# Reading a minibinder interface through its mutants

The target was a DUF4232 domain-containing protein from Pseudonocardiaceae, possibly a single domain of it, and the binder was a helical minibinder of 86 residues.

Target sequence: MKLRHLFLLGIGTLAAGCSAAPAPTPQPTTTTAERPHGPLISLGRTDAAMGLRALPIHLANCGNAPLTVTGYPALRVLDEDRKPIDVTVAEGADSVAQVPSLQHSPTTFTLAPGQQARAAVVWRNTVTDATVEATSGTYFDIAPAKDQPWQTRKADGPIDLGNTGKVGVSPWTPDAEPATCQQPAQDGA

Starting binder sequence: GVIEYIKLLIKEIKENFGDDEKIKEILYKDFEKAKEMIPNKAHKKAFKYKLKNAKKFYKIVKDNPELMKNFKGELILILENALAAQ

Here is the predicted structure of the unmutated complex.
């Protein structure tokens, strides 16, 4: 058991005495237990050009069973104190910009273990109305769907919304690249 | 005036495109001067917002040549938009 002994399922009787520790386990349990066990959200790098921002979002199936994915990421923008910013989150990137690679209809599909989906969040940094204060966010809260737990992720640069008050999210779509199932480095633990 | 100064900064960024230390100096010194020269309060506030965020983006892109190239283009766009507002 415990130190004793013996097993998991080992009956545990033990080598009598205090001889060597139990034989090595060939099972992956000797590997670290830091691997994620379910849906894992991660962010790519912000693509910034001509006042438009696009930030890739990945949803990895890091579990051991099929994961059904449907619709859009749930998303909100947080300030540097992790408080939500009052921002309209539009389902569909077209409300912010016409980006052909993001013009998918929402669908339902299955991710096998080790597969991932992708989406993107887009925004503009426009400052046009002098009566509306320009804002910047620091983090996104993202979930696979509205009723799923938030995963907080820091963007690689400022979420510089200008005074637009809006972001757009694309639907989830299957990604040909395999999932990376490593926890974000201490940032979102 | 401010128009001539902004045009000068655009020219200097283009002429010094390969000199990252000069681009840093333009961003941290000359953009501040340009900001103070903008007479319209709303235009100045918009420029200040963009300058603050540009400095944050500089810190994350400065060690990546491809991102730094795109960032230099963003600086030119900030100045071109400020120029058009005058």
């Amino acid at each position: 058991m415990k130190l004793r002994h013996l097993f998991l399922l080992g009956i545990g009787t033990l080598a009598a005495g205090c001889s060597a520790a139990p034989a090595p386990t060939p099972q992956p349990t000797t590997t670290t237990a830091e691997r994620p066990h379910g849906p894992l959200i991660s962010l790519g790098r912000t693509d910034a050009a001509m006042g438009l921002r696009a930030l890739p979002i990945h949803l990895a199936n890091c579990g051991n069973a099929p994961l059904t994915v449907t619709g859009y990421p749930a998303l909100r923008v947080l300030d540097e104190d992790r408080k939500p910013i009052d921002v309209t989150v539009a389902e569909g990137a077209d409300s912010v910009a016409q980006v052909p690679s993001l013009q998918h209809s929402p669908t339902t599909f299955t991710l096998a273990p080790g597969q991932q989906a992708r989406a993107a969040v887009v925004w503009r940094n426009t400052v046009t109305d002098a009566t509306v204060e320009a804002t910047s966010g620091t983090y996104f809260d993202i979930a696979p769907a509205k009723d799923q737990p938030w995963q907080t992720r820091k963007a690689d640069g400022p979420i510089d919304l200008g005074n637009t008050g809006k972001v757009g999210v694309s639907p989830w779509t299957p990604d040909a690249e395999p999932a990376t199932c490593q926890q974000p480095a201490q940032d979102g633990a | 005036g401010v128009i001539e100064y902004i045009k000068l900064l655009i020219k200097e960024i283009k002429e010094n495109f390969g000199d990252d230390e000069k681009i840093k100096e333009i961003l941290y010194k000359d953009f501040e001067k340009a900001k103070e020269m903008i007479p319209n309060k709303a235009h100045k506030k918009a420029f200040k917002y963009k300058l603050k965020n540009a400095k944050k983006f500089y810190k994350i892109v400065k060690d990546n040549p491809e991102l730094m190239k795109n960032f230099k283009g963003e600086l030119i766009l900030i100045l071109e938009n400020a120029l058009a507002a005058q």

The binder met the target through helices 3 and 4. Helix 3 ran from the target's loop residues N125 and V127, past S136 and D160 on its strands, to D156 and P158 in another loop. Along the way, binder Y49 hydrogen-bonded to target S136 and the backbone of T135, L161 and G162. Helix 4 faced target M50 and R53.

All structures and binding changes were computed rather than measured, reflecting how a structure prediction model judged each interface. Mutations always refer to the binder, and each mutant was built on and compared with the best design so far, called the reference.

## 1. F57I

F57I sharply reduced predicted binding. In helix 3, F57 had rested against target P158 and D160, whereas the isoleucine mutant could not be placed reliably. Aromatic rings stack well on proline, and a shorter, branched side chain probably could not supply that flat face.

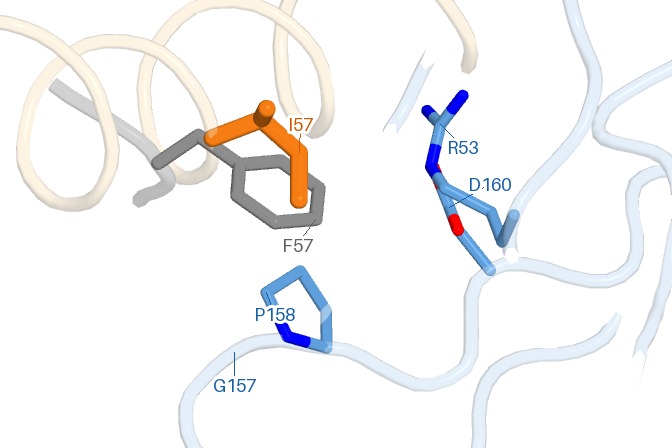
F57I beside target R53, G157, P158 and D160, with the old side chain in gray, the new one in orange and target residues in blue. These views use one predicted model apiece and draw its polar contacts as dashes; the text goes by what most predictions agree on, which may be fewer bonds.

## 2. A46L

A46L was predicted to be highly damaging. The alanine, on helix 3, had touched target V127, and with leucine there was no dependable binding mode. The helix may approach V127 too closely here to fit a bulky side chain.

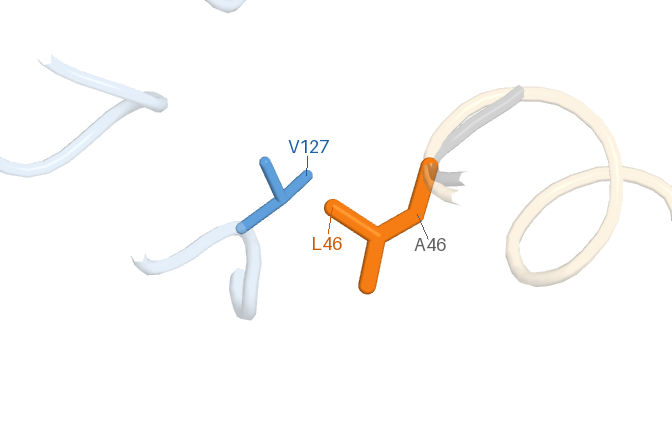
A46L near target V127, overlaid on the reference pose.

## 3. E74R

The E74R mutant underperformed badly in silico. E74 on helix 4 had formed a salt bridge with target R53, and reversing its charge left the complex uncertain. An attraction had plausibly become a repulsion between two arginines.

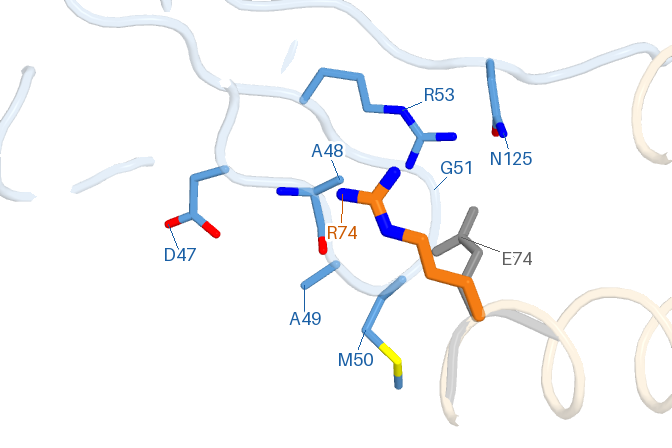
E74R overlaid on the reference pose, near target M50, G51, R53 and N125.

## 4. L67R

L67R greatly improved predicted binding. The leucine on helix 4 had only grazed target R45, while arginine lay against it and hydrogen-bonded to the backbone of target T46. This brought two positive charges together, but arginines can stack, and the packing and hydrogen bond apparently outweighed the repulsion. The mutant became the reference.

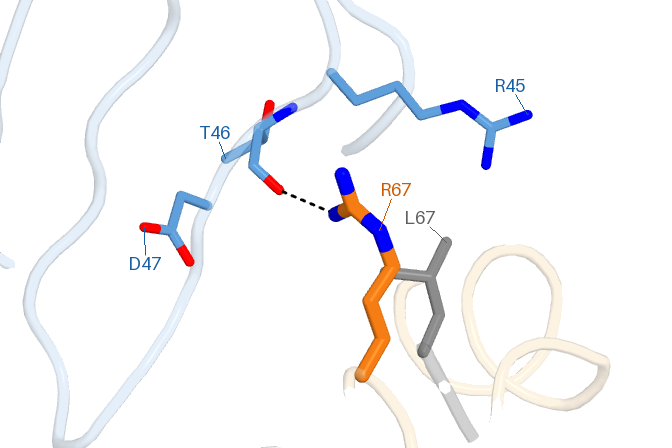
L67R beside target R45, T46 and D47.

## 5. N53L

With N53L, predicted binding fell steeply. N53 on helix 3 had hydrogen-bonded to target S136 while touching P158 and D160. The mutant had no trustworthy placement. Leucine is similar in size but has no polar group, which suggests that this spot depended on hydrogen bonding.

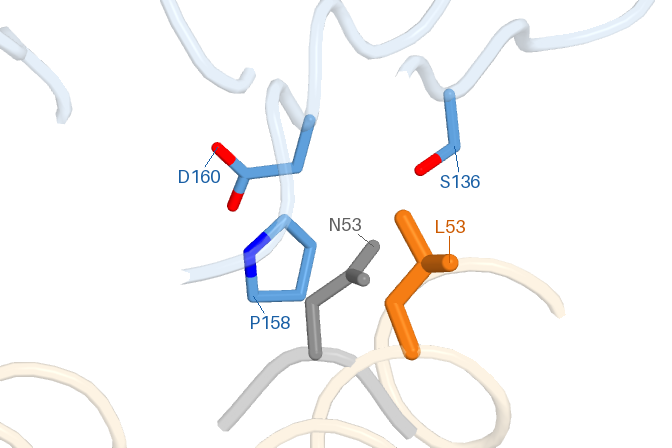
N53L among target S136, P158 and D160.

## 6. H43E/E74R

Together, H43E/E74R were predicted to be severely damaging. H43 on helix 3 had only brushed target A130. E74, though near the like charge of target D160, had paired with R53 and hydrogen-bonded to N125 and the G51 backbone. The new contacts could not be read with confidence. E74R had been damaging alone and was the likelier cause, leaving the effect of H43E unknown.

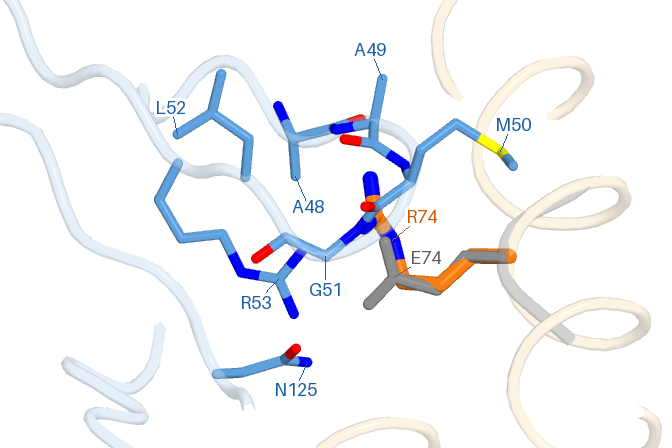
E74R from the double mutant, overlaid on the reference pose near target G51, R53 and N125.

## 7. N70Q

N70Q underperformed the reference by a wide margin in silico. The asparagine on helix 4 had made only marginal contact with target A48, yet lengthening it by one methylene left the binder without a clear placement. The contacts did not explain this result.

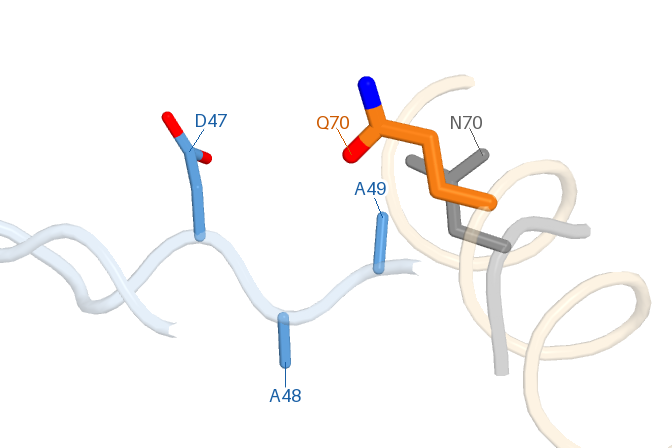
N70Q next to target D47, A48 and A49.

## 8. F57D/L77M

Predicted binding was greatly reduced by F57D/L77M. In the reference, F57 lay against target T46, R53, P158 and D160, and L77 on helix 4 met target M50. No convincing complex emerged for the mutant. Aspartate removed the ring and would put a negative charge near target D160, a plausible cause, although L77M may have contributed.

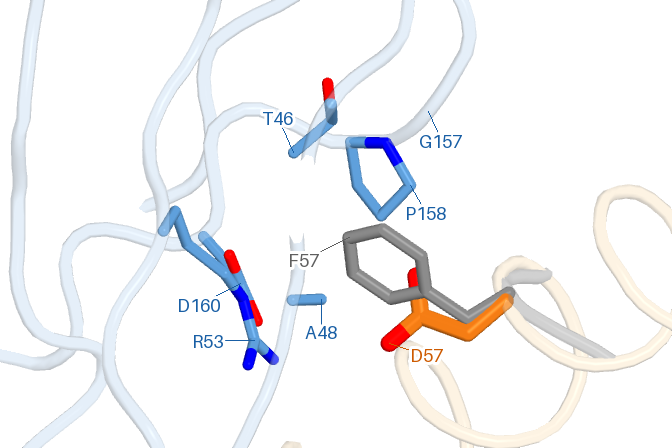
F57D overlaid on the reference pose, with target T46, R53, P158 and D160.

## 9. R67K

R67K reduced predicted binding. Lysine kept the charge but only skimmed target R45, T46 and D47, losing arginine's packing and backbone hydrogen bond. A new contact between binder F57 and target A48 did not compensate. Arginine's advantage therefore seemed to lie in its reach and flat guanidinium group more than in its charge.

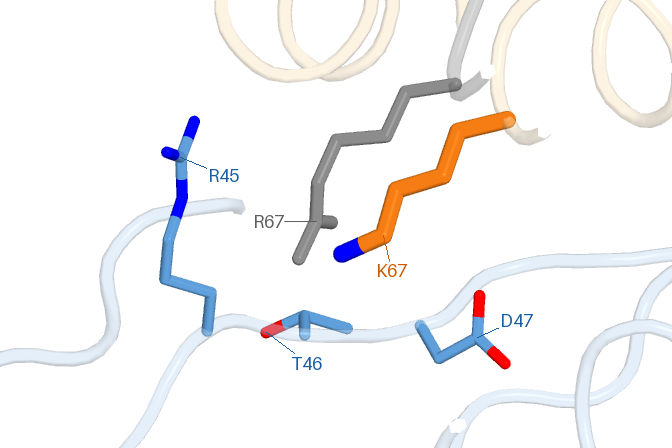
R67K alongside target R45, T46 and D47.

## 10. R67Y/E74D

The R67Y/E74D mutant fell far below the reference in silico. Both mutations altered helix 4 contacts, those of R67 with target R45 and T46 and those of E74 with target G51, R53 and N125, and the resulting complex was uncertain. Aspartate may be too short to reach glutamate's partners, and tyrosine may be a poor stand-in for arginine, but the effects could not be separated.

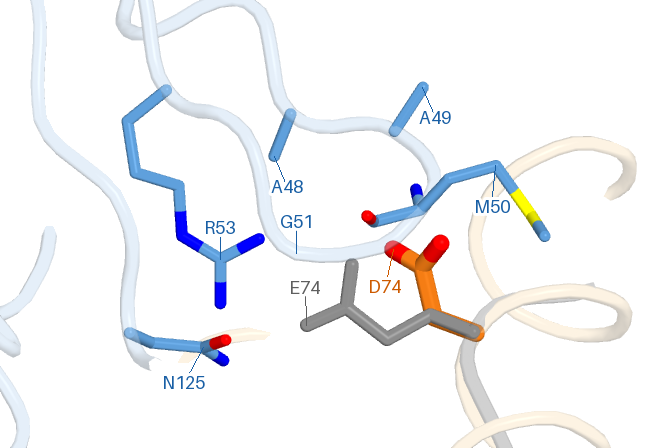
E74D overlaid on the reference pose, facing target G51, R53 and N125.

## 11. K56F/I60A

K56F/I60A was predicted to be very damaging. On helix 3, K56 had leaned on target P158 and I60 on target D156. The mutant gave no reliable view of either contact. A rigid ring might fit worse than flexible lysine, or alanine might leave a gap, and neither mutation was tested alone.

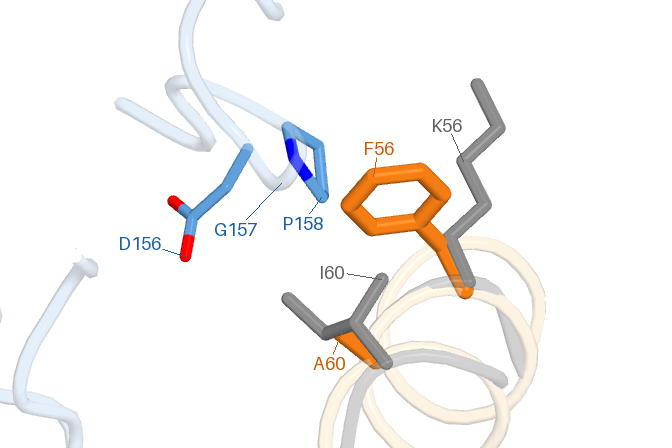
K56F/I60A overlaid on the reference pose, by target D156, G157 and P158.

## 12. F57W

F57W far outperformed the reference in silico. Tryptophan kept the contacts with target T46, R53 and P158, added A48 and G157, and hydrogen-bonded to D160. Its indole offers a broader aromatic face and an NH donor, which probably suited a patch containing both a proline and a carboxylate.

Elsewhere, binder K50 gained a hydrogen bond to target N125, while binder I60 eased away from target D156. F57W joined L67R in the reference.

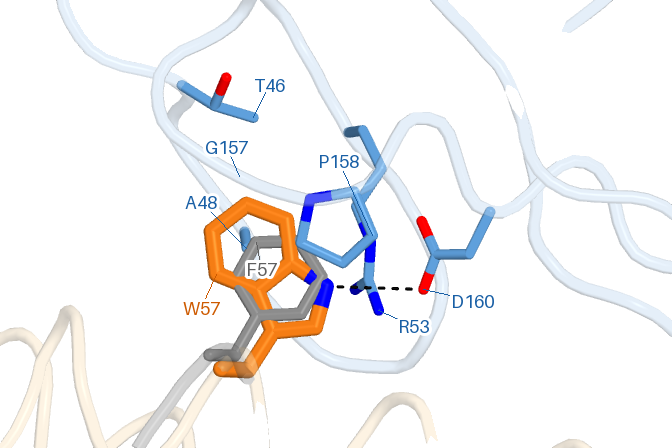
F57W among target T46, A48, R53, G157, P158 and D160.

## 13. K45Y/I60V

K45Y/I60V improved predicted binding. At position 45 on helix 3, a salt bridge with target E133 gave way to tyrosine packing against V127 and A134, with a hydrogen bond to the A134 backbone. V60 settled against target D156, which isoleucine had been only grazing. Meanwhile, binder K50 lost its hydrogen bonds to target N125 and its contact with V127.

The new contacts apparently outweighed those losses, though neither mutation could be credited separately. Both were carried into the reference.

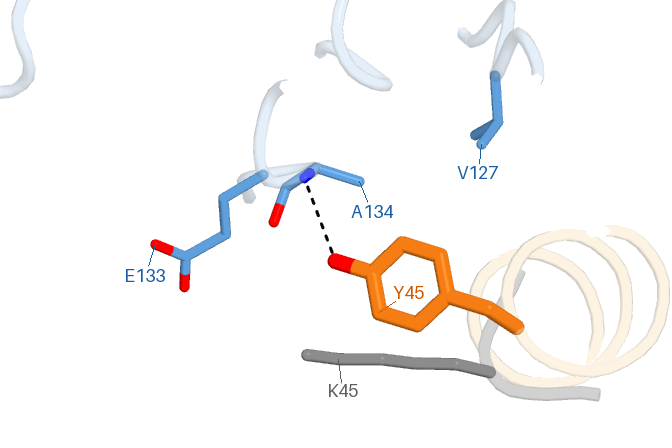
K45Y beside target V127, E133 and A134.

## 14. H43N/W57Y

With H43N/W57Y, predicted binding dropped sharply. Neither residue at position 43 made a lasting target contact. Y57 still touched target T46, A48 and P158 but lacked tryptophan's G157 contact and D160 hydrogen bond, while binder N53 gained contact with target P158. Loss of the indole was the likelier explanation, although H43N could not be excluded.

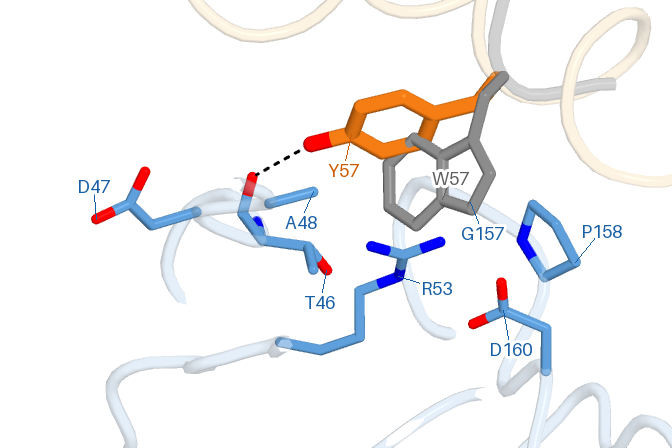
W57Y with target T46, A48, G157, P158 and D160.

## 15. L77F

L77F left predicted binding essentially unchanged. Phenylalanine met target M50 as leucine had, while binder K50 and N70 lost contact with target N125 and A49, respectively. The flexible methionine seemed to accept either hydrophobic partner. The reference kept L77.

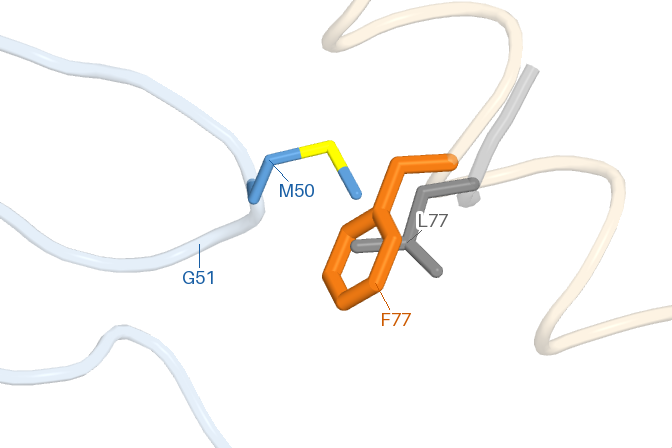
L77F next to target M50 and G51.

## 16. A42K

A42K was predicted to be tolerated, with no clear gain or loss. The alanine on helix 3 had made no consistent target contact, whereas lysine reached target A130. This contact at the rim apparently added little, and the mutation was not retained.

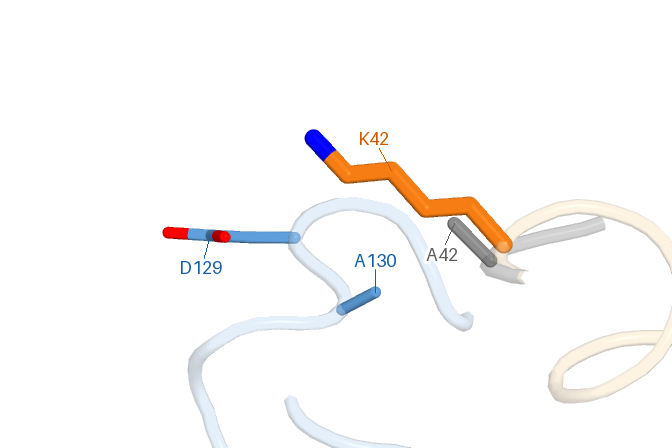
A42K near target D129 and A130.

## The final design and what the target favors

The best design carried K45Y/F57W/I60V/L67R. It far outperformed the start in silico, and its interface was predicted with confidence.

Final binder sequence: GVIEYIKLLIKEIKENFGDDEKIKEILYKDFEKAKEMIPNKAHKYAFKYKLKNAKKWYKVVKDNPERMKNFKGELILILENALAAQ

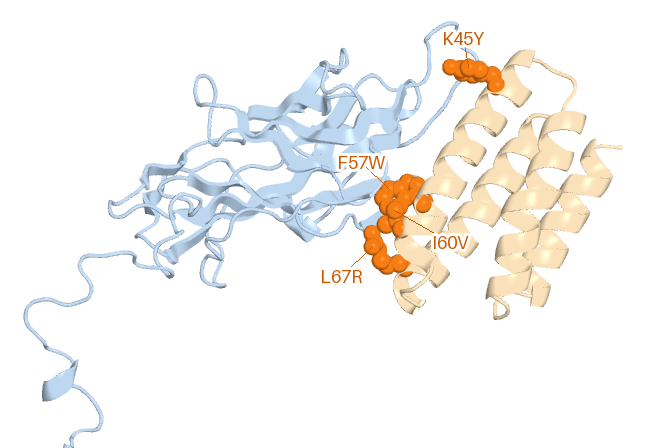
The final complex, with the target in pale blue, the binder in pale orange and the side chains changed by K45Y/F57W/I60V/L67R as orange spheres.

On binder helix 3, the predictions favored tryptophan at 57, covering target P158 and hydrogen-bonding to D160, along with a small residue at 46 against target V127 and a polar asparagine at 53 for target S136. Binder Y45 and V60 were favored as a pair, whereas K56F/I60A was disfavored as a pair. Y49 retained its extensive hydrogen bonding but was never varied, so its importance was inferred from structure alone.

On helix 4, the predictions favored arginine at 67, reaching the target T46 backbone and, in the final design, forming a salt bridge with target D156. They also favored glutamate at 74 opposite target R53, and asparagine over glutamine at 70. Position 77 accepted either leucine or phenylalanine against target M50.

By these predictions, the changes to avoid were removing the ring at 57, adding bulk at 46, making 53 hydrophobic, lengthening 70, exchanging arginine for lysine at 67 and reversing the charge at 74.